A phenylalanine sits on a helix of our target, the Mu-like prophage protein Com from Acidovorax. Leucines and an isoleucine line up with it to form a hydrophobic stripe, and a short strand lies nearby. Our binder, a miniprotein of 85 residues, meets this surface mainly with its third and fourth helices.

Here is the target: MTVLDDASIELPCPHCQQAIKERLGKLKLSPRITCPRCRRTSEVKPEELQRATHKLTQAFANIQQSLARLGR

And here is the starting binder: MGLPSPRRIVKDTLARNVEATKSEDGARAVANMIIDALEKDHPDDPDAREFVRNLKNFAANPVLAKELPKAAKMMMAQLGVPTND

Backbone model:
């Protein structure tokens, strides 16, 4: 299940609200984001990452599971 | 009785459009083709209705829609469709 590691999410910069796009695989290894506007580095809170990861993971899982039910 | 199964519709549509699925716009178009075919040929199949709902929800969310090419890749892998990549 490495497909989800290539998926990306957008997180707001906690300082300037600039949308920062990061890959989930990168965030799992290093939960730090660098804002392209203000250039500050912030750590992504565990609960924020969990919510973003859960929503995306659930969407892929829903597709996978409903596809498996087709034509059985 | 003579209609292809929902799974066959999804598989064949993806197989005909592998290159298109590599971009967000192309993958969206292929998803819409699958939705249209399933709603036309299997409007009362509860499994097809659930799959259509999941595709529509995925495409309607701007964050998720950017990942439609990856969703297509996952579906092709699950269905045994060769991607040449």
């Amino acid at each position: 299940m490495t497909v989800l590691d290539d998926a990306s999410i957008e997180l707001p910069c906690p300082h300037c609200q600039q949308a920062i796009k990061e890959r989930l695989g990168k965030l799992k290894l290093s939960p730090r984001i660098t804002c392209p506007r203000c250039r500050r580095t912030s750590e992504v809170k565990p609960e924020e990452l969990q919510r973003a990861t859960h929503k995306l993971t659930q969407a892929f899982a829903n597709i996978q599971q409903s596809l498996a039910r087709l034509g059985r | 009785m003579g209609l292809p199964s929902p799974r066959r519709i999804v598989k064949d549509t993806l197989a005909r459009n592998v290159e298109a699925t590599k971009s967000e716009d192309g993958a969206r178009a292929v998803a819409n083709m699958i939705i249209d075919a399933l709603e036309k040929d299997h409007p009362d199949d509860p499994d097809a209705r659930e799959f259509v709902r999941n595709l529509k929800n995925f495409a309607a969310n701007p964050v998720l829609a950017k990942e439609l090419p990856k969703a297509a890749k996952m579906m092709m892998a699950q269905l045994g469709v060769p991607t040449n990549d």

That phenylalanine is the target's Phe60. At each step, a script edits the binder, and we compare the result with the best design so far, the current lead. Every structure and outcome here is computed, and none is measured.

## Step 1: Lys70Leu

Basically, Lys70Leu pushes predicted binding upward, and this becomes the current lead. The leucine gives up the lysine's hydrogen bond to the target's Asp6 backbone, but still touches Asp6, Ala7 and Phe60 and now reaches Val3. These largely nonpolar surroundings probably suit a leucine better than a charge.

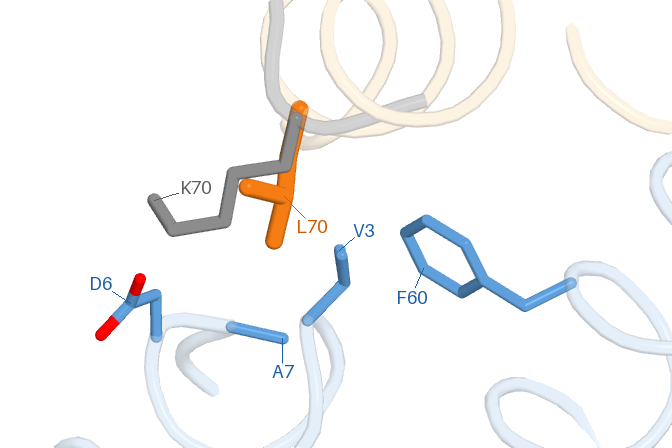
Lys70Leu, with the old side chain gray, the new one orange, and the target's Val3, Asp6, Ala7 and Phe60 blue. Each close-up shows one of several predicted models, with close polar atoms joined by dashes; the description keeps to bonds found in a majority of the models.

## Step 2: Asn61Asp

With Asn61Asp, predicted affinity holds, so the current lead stays. This loop position goes from no steady contact to a salt bridge with the target's Lys55. Exposed charge pairs compete with water, which may be why it adds so little.

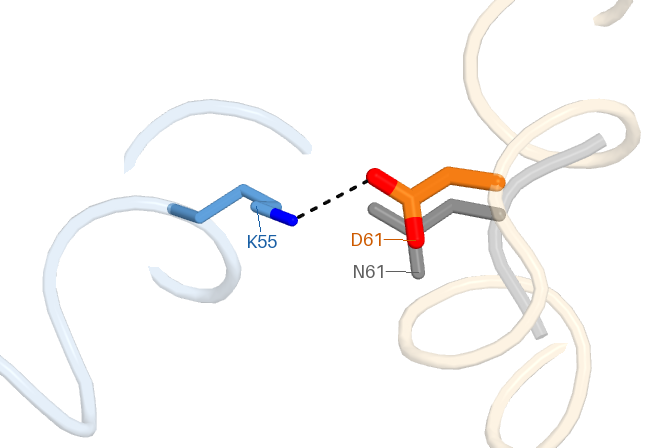
Asn61Asp beside the target's Lys55.

## Step 3: Glu67Asn

The modelled interface after Glu67Asn is plausibly as stable as before, and we keep the current lead. The shorter side chain, on helix 4, loses the target's Leu56 but retains Ala7, Phe60 and the hydrogen bond to the Ser8 backbone. The negative charge looks dispensable.

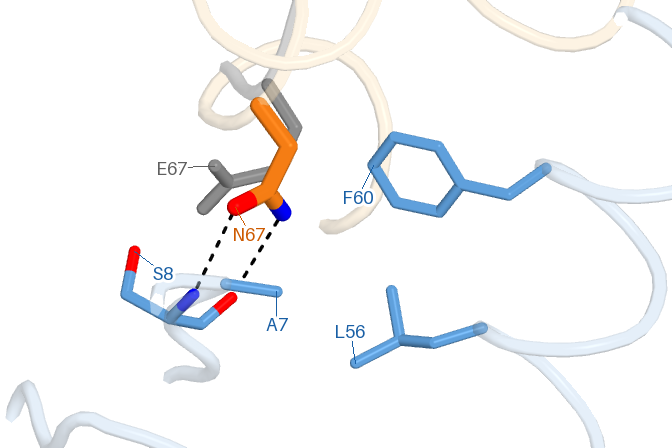
Glu67Asn with the target's Ala7, Ser8, Leu56 and Phe60.

## Step 4: Phe58Val/Leu64Lys/Glu67Ala

Together, Phe58Val/Leu64Lys/Glu67Ala push predicted binding downward. The valine no longer reaches the target's Ala59 or Phe60, the lysine also loses Ala59, and the alanine gives up Ala7 and the Ser8 hydrogen bond. Thinner cover over the stripe may contribute, but we cannot separate the edits.

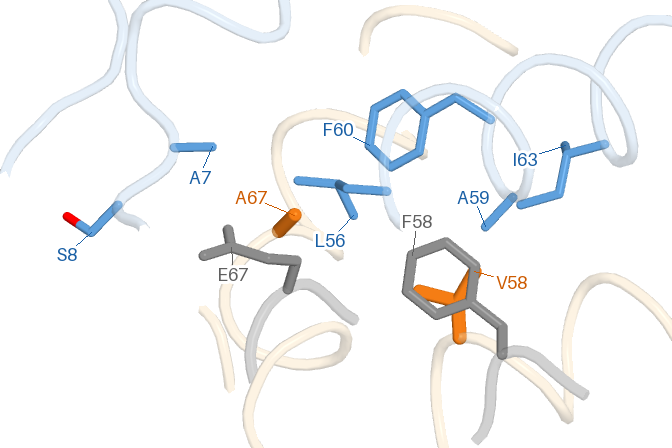
Glu67Ala and Phe58Val with the target's Ala7, Ser8, Leu56, Ala59, Phe60 and Ile63.

## Step 5: Gln78Arg

After Gln78Arg, computed affinity holds, and the edit is left behind. Late in helix 4, the arginine still lies against the target's Leu67 but loses Gln64, including a hydrogen bond to its backbone. That bond appears to be optional.

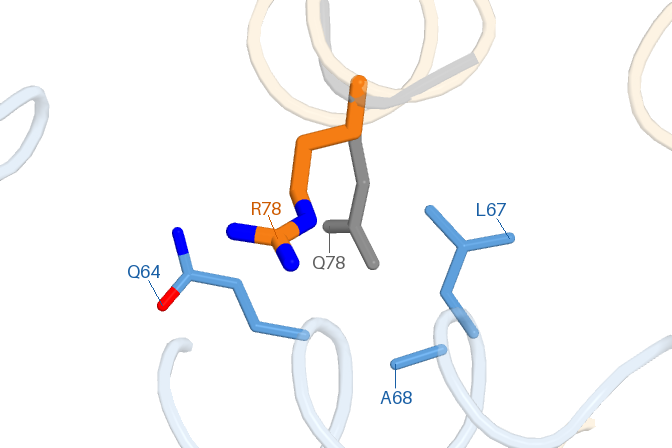
Gln78Arg with the target's Gln64, Leu67 and Ala68.

## Step 6: Val63Glu

The modelled interface after Val63Glu is plausibly more stable, so this edit joins Lys70Leu in the current lead. Neither side chain steadily touches the target, so contacts don't explain the gain. Glutamate may simply suit the start of helix 4 better than valine.

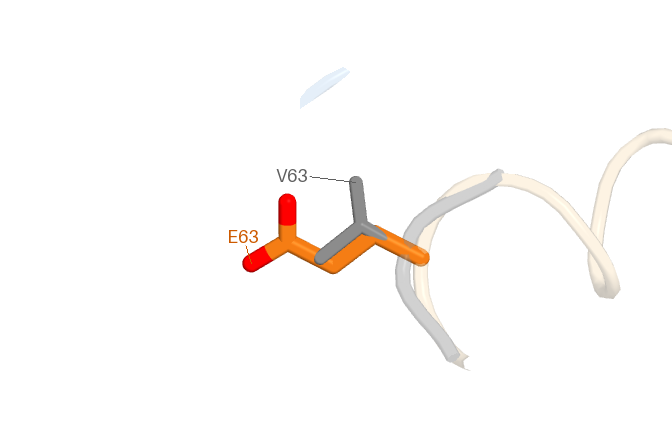
Val63Glu, with no target residue near enough to draw.

## Step 7: Met74Ile

Basically, Met74Ile pushes predicted binding downward. From helix 4, the methionine spans the target's Val3, Phe60, Ile63 and Gln64. The isoleucine misses Ile63, and the binder's Leu70 also loses the target's Val3. A long, flexible chain seems to fit here better than a short, branched one.

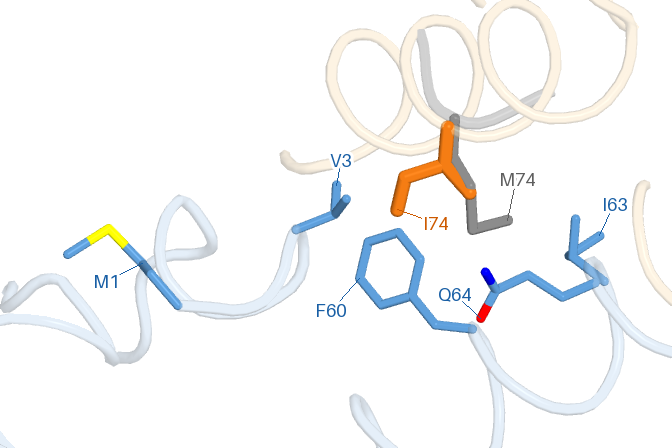
Met74Ile with the target's Met1, Val3, Phe60, Ile63 and Gln64.

## Step 8: Arg7Met/Phe51Trp/Glu67Ile

As a result of Arg7Met/Phe51Trp/Glu67Ile, predicted affinity decreases. The methionine on helix 1 keeps the arginine's contacts. The tryptophan on helix 3 loses the target's Leu70, while the isoleucine loses Ala7 and the Ser8 hydrogen bond. Either of those edits could account for the drop.

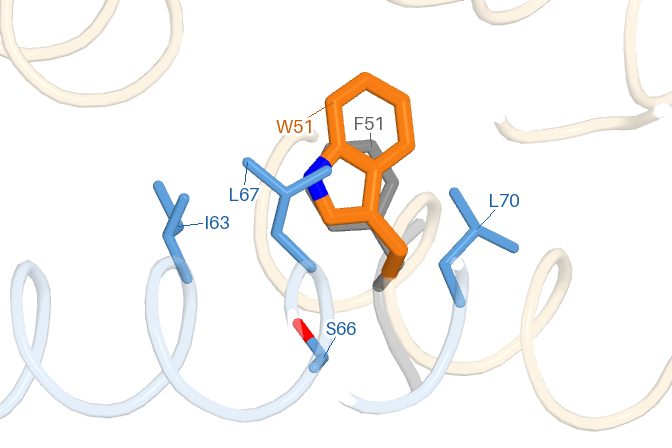
Phe51Trp with the target's Ile63, Ser66, Leu67 and Leu70.

## Step 9: Lys66Tyr/Glu67Leu/Leu79Ser

The computed interface after Lys66Tyr/Glu67Leu/Leu79Ser is plausibly less stable. All three sit on helix 4. The tyrosine trades a salt bridge with the target's Glu10 for a hydrogen bond to the Ser8 backbone, which the new leucine cannot make. The serine only grazes the target's Leu67, where the old leucine lay snugly. The cost may be shared among them.

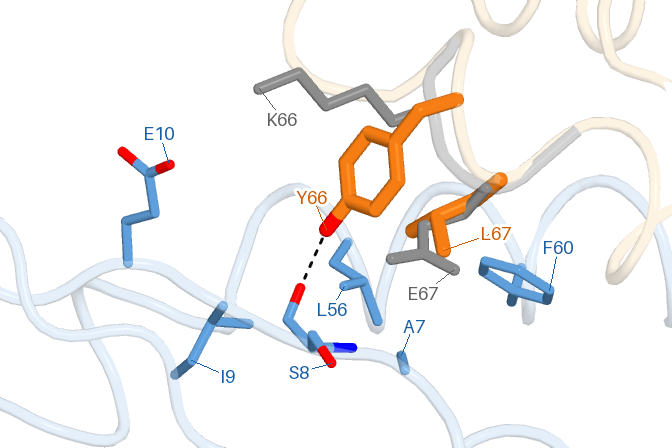
Glu67Leu and Lys66Tyr with the target's Ala7, Ser8, Ile9, Glu10, Leu56 and Phe60.

## Step 10: Asn61Asp

Asn61Asp, now alongside Val63Glu, moves predicted binding essentially nowhere, and we don't keep it. The binder's Asp61 and Glu63 both gain salt bridges to the target's Lys55. Again, extra charge pairing here seems to buy little.

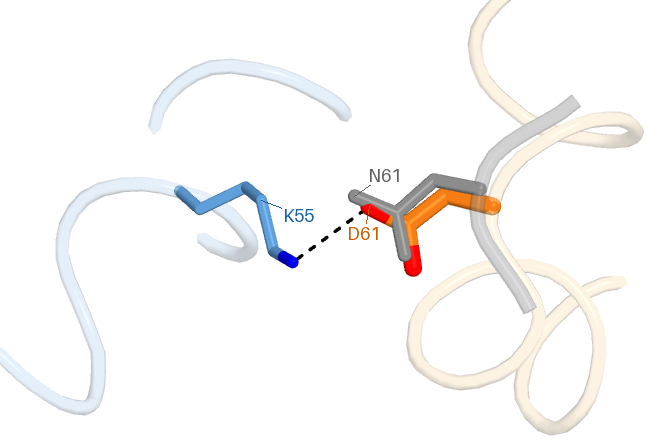
Asn61Asp and the target's Lys55.

## Step 11: Leu70Phe

As a result of Leu70Phe, predicted affinity decreases sharply. The ring keeps the target's Phe60 but loses Val3, Asp6 and Ala7, and the binder's Glu67 loses its bond to the target's Ser8. The ring is probably too bulky for the space that leucine fills.

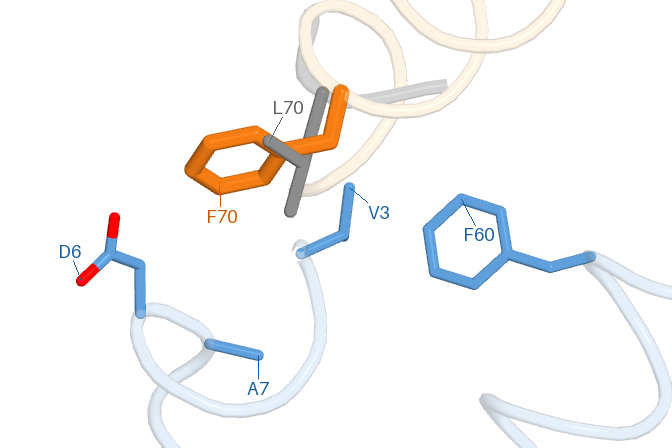
Leu70Phe with the target's Val3, Asp6, Ala7 and Phe60.

## Step 12: Arg7Ser

The modelled interface after Arg7Ser is plausibly as stable as before, and the current lead stands. The serine still touches the target's Leu70, and it hydrogen-bonds to the backbone of Gly71, which the arginine leaned against. This edge apparently needs neither length nor charge.

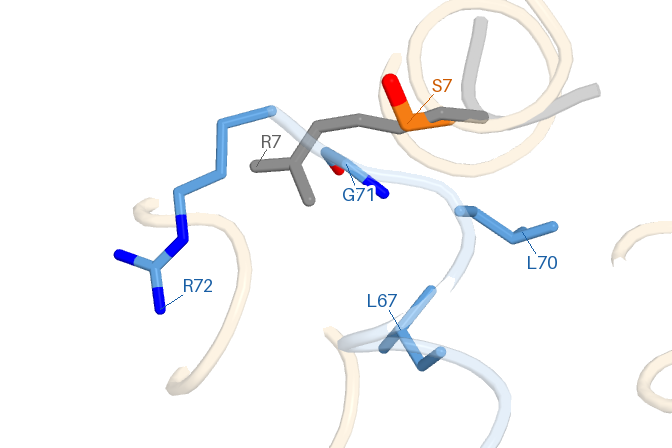
Arg7Ser with the target's Leu67, Leu70, Gly71 and Arg72.

## Step 13: Glu67Leu

On its own, Glu67Leu pushes predicted binding downward. The leucine keeps the target's Ala7, Leu56 and Phe60, and only the Ser8 hydrogen bond goes. Remember that asparagine keeps that bond at no evident cost. We can infer that this strand's backbone wants a polar partner.

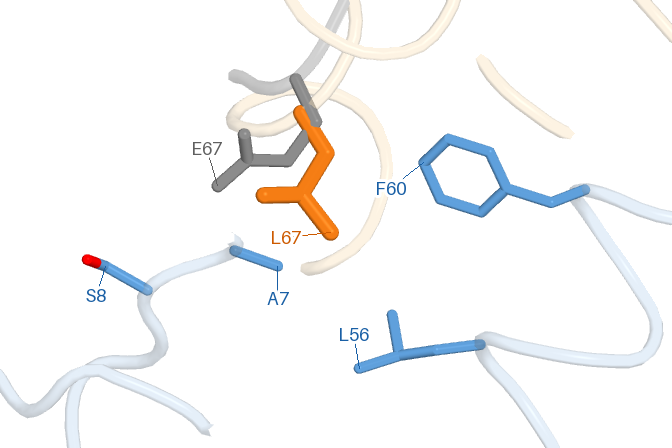
Glu67Leu with the target's Ala7, Ser8, Leu56 and Phe60.

## Step 14: Met1Ser/Lys66Met/Glu67Asn

As a result of Met1Ser/Lys66Met/Glu67Asn, predicted affinity increases greatly, and all three enter the current lead. Where the lysine paired with the target's Glu10, the new methionine lies across Ser8, Ile9, Glu10 and Lys21. The asparagine loses the target's Leu56 and Phe60 but keeps the Ser8 bond, and binder position 1 makes no steady contact either way. The binder's Glu63 also gains a salt bridge to the target's Lys55. Broader cover of the strands is a tempting explanation, since Glu67Asn alone is neutral in step 3, but nothing isolates Lys66Met.

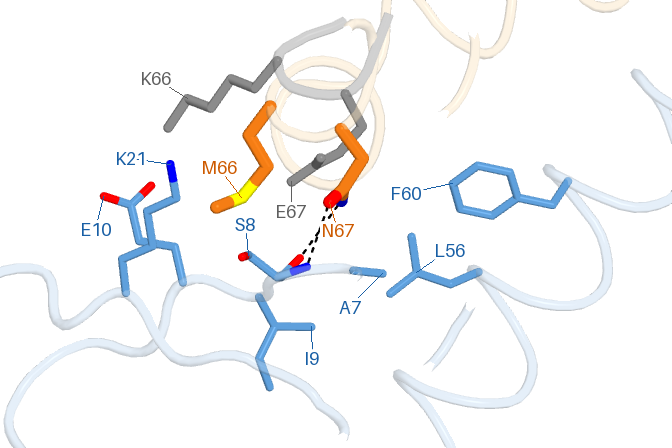
Glu67Asn and Lys66Met with the target's Ala7, Ser8, Ile9, Glu10, Lys21, Leu56 and Phe60.

## Step 15: Phe51Arg

The modelled interface after Phe51Arg is plausibly far less stable. The arginine leaves the target's Ser66 and Leu67 and hydrogen-bonds to the backbone of its Leu70 and Arg72. The whole binder shifts, and its Pro6 and Val10 come off the target's leucines. The phenyl ring likely anchors this end of the stripe in a way a charged group cannot.

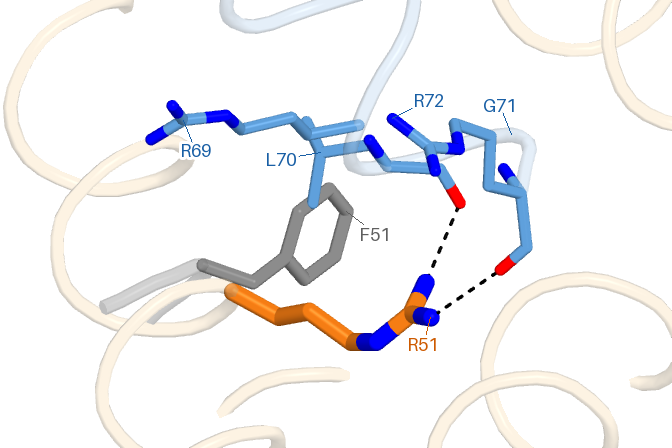
Phe51Arg, with the old binder laid onto the new pose, near the target's Arg69, Leu70, Gly71 and Arg72.

## Step 16: Glu50Asp/Asn61Ser/Ala71Phe

Basically, Glu50Asp/Asn61Ser/Ala71Phe pushes predicted binding downward. The aspartate on helix 3 keeps a salt bridge to the target's Arg69 but loses Ser66, and the serine changes little. The new ring on helix 4 reaches the target's Phe60 and Ile63, while the binder's Met74 loses that isoleucine. Crowding is one possible reading.

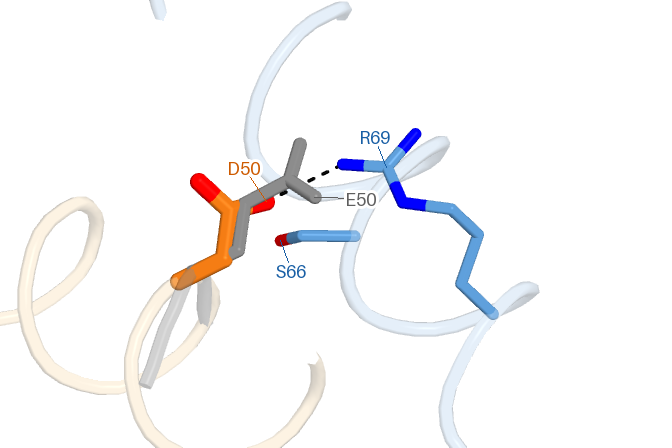
Glu50Asp with the target's Ser66 and Arg69.

## Step 17: Phe51Leu/Asn67Leu/Gln78Phe

With Phe51Leu/Asn67Leu/Gln78Phe, computed affinity falls steeply. The binder's Leu51 misses the target's Leu67 and Leu70. The other edits add nonpolar contacts but remove hydrogen bonds to the target's backbone at Ser8 and Gln64. Earlier single edits make binder positions 51 and 67 the likelier causes.

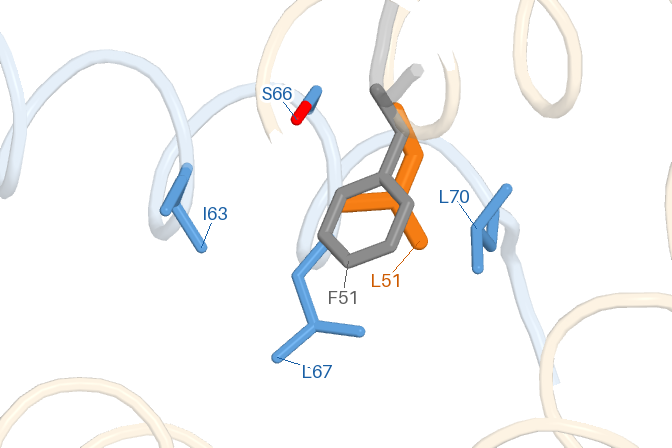
Phe51Leu with the target's Ile63, Ser66, Leu67 and Leu70.

## Step 18: Asn54Met

The modelled interface after Asn54Met is plausibly as stable as before, so the asparagine stays. On helix 3, the methionine retains the target's Ile63 and drops the hydrogen bonds to Asn62 and Ser66. Either those bonds contribute little, or a greasier contact makes up for them.

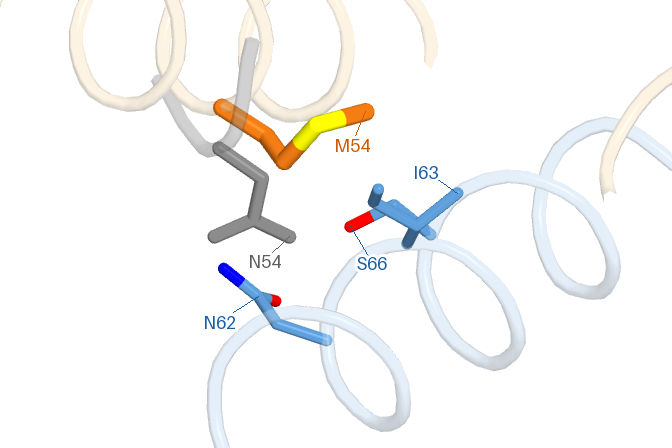
Asn54Met with the target's Asn62, Ile63 and Ser66.

## Step 19: Phe51Tyr/Phe58Met/Met66Ser

Together, Phe51Tyr/Phe58Met/Met66Ser push predicted binding downward. The tyrosine and the new methionine keep the partners of the rings they replace, whereas the serine retains only the target's Lys21. Uncovering Ser8, Ile9 and Glu10 is a plausible cause, though the other edits may also fit less well.

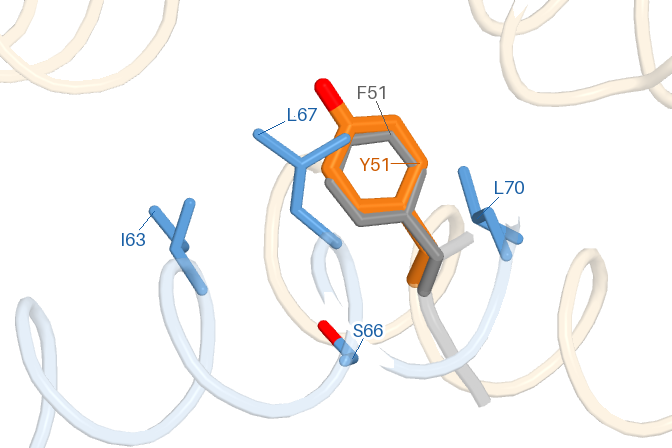
Phe51Tyr with the target's Ile63, Ser66, Leu67 and Leu70.

## What this target wants

Our best design is the one from step 14. It carries Met1Ser/Val63Glu/Lys66Met/Glu67Asn/Lys70Leu and is predicted to bind far better than the start, with a confidently modelled interface.

Here is its sequence: SGLPSPRRIVKDTLARNVEATKSEDGARAVANMIIDALEKDHPDDPDAREFVRNLKNFAANPELAMNLPLAAKMMMAQLGVPTND

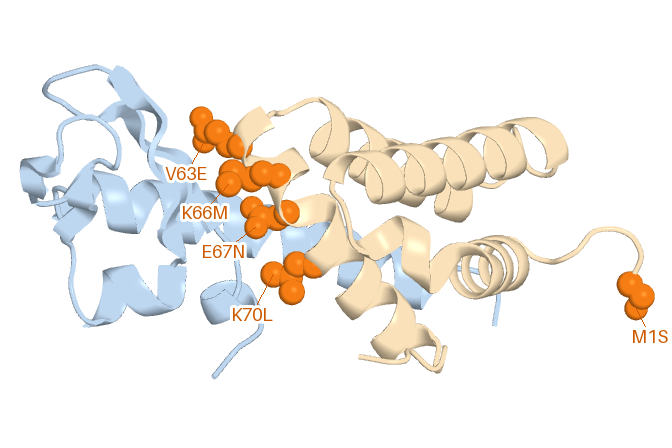
The final complex, with the target pale blue, the binder pale orange, and side chains that differ from the start as orange spheres.

The predictions favor a binder that covers the target's hydrophobic stripe with side chains of matching shape. On the binder, that means phenylalanine at 51, leucine at 70 and methionine at 74, probably supported by Phe58, Leu64, Met75 and Leu79.

Beside the target's strands, they favor asparagine or glutamate at binder position 67, hydrogen-bonded to the target's Ser8 backbone. Methionine at binder position 66 looks valuable too, though we only see it change alongside other edits. Glutamate at 63 is favored for reasons the contacts leave open, while positions 7, 54, 61 and 78 tolerate the single edits tried.

So, by these predictions, avoid arginine at binder position 51, a bulky ring at 70, a short branched chain at 74 and a purely nonpolar residue at 67. And expect little from adding a salt bridge between the binder's loop and the target's Lys55.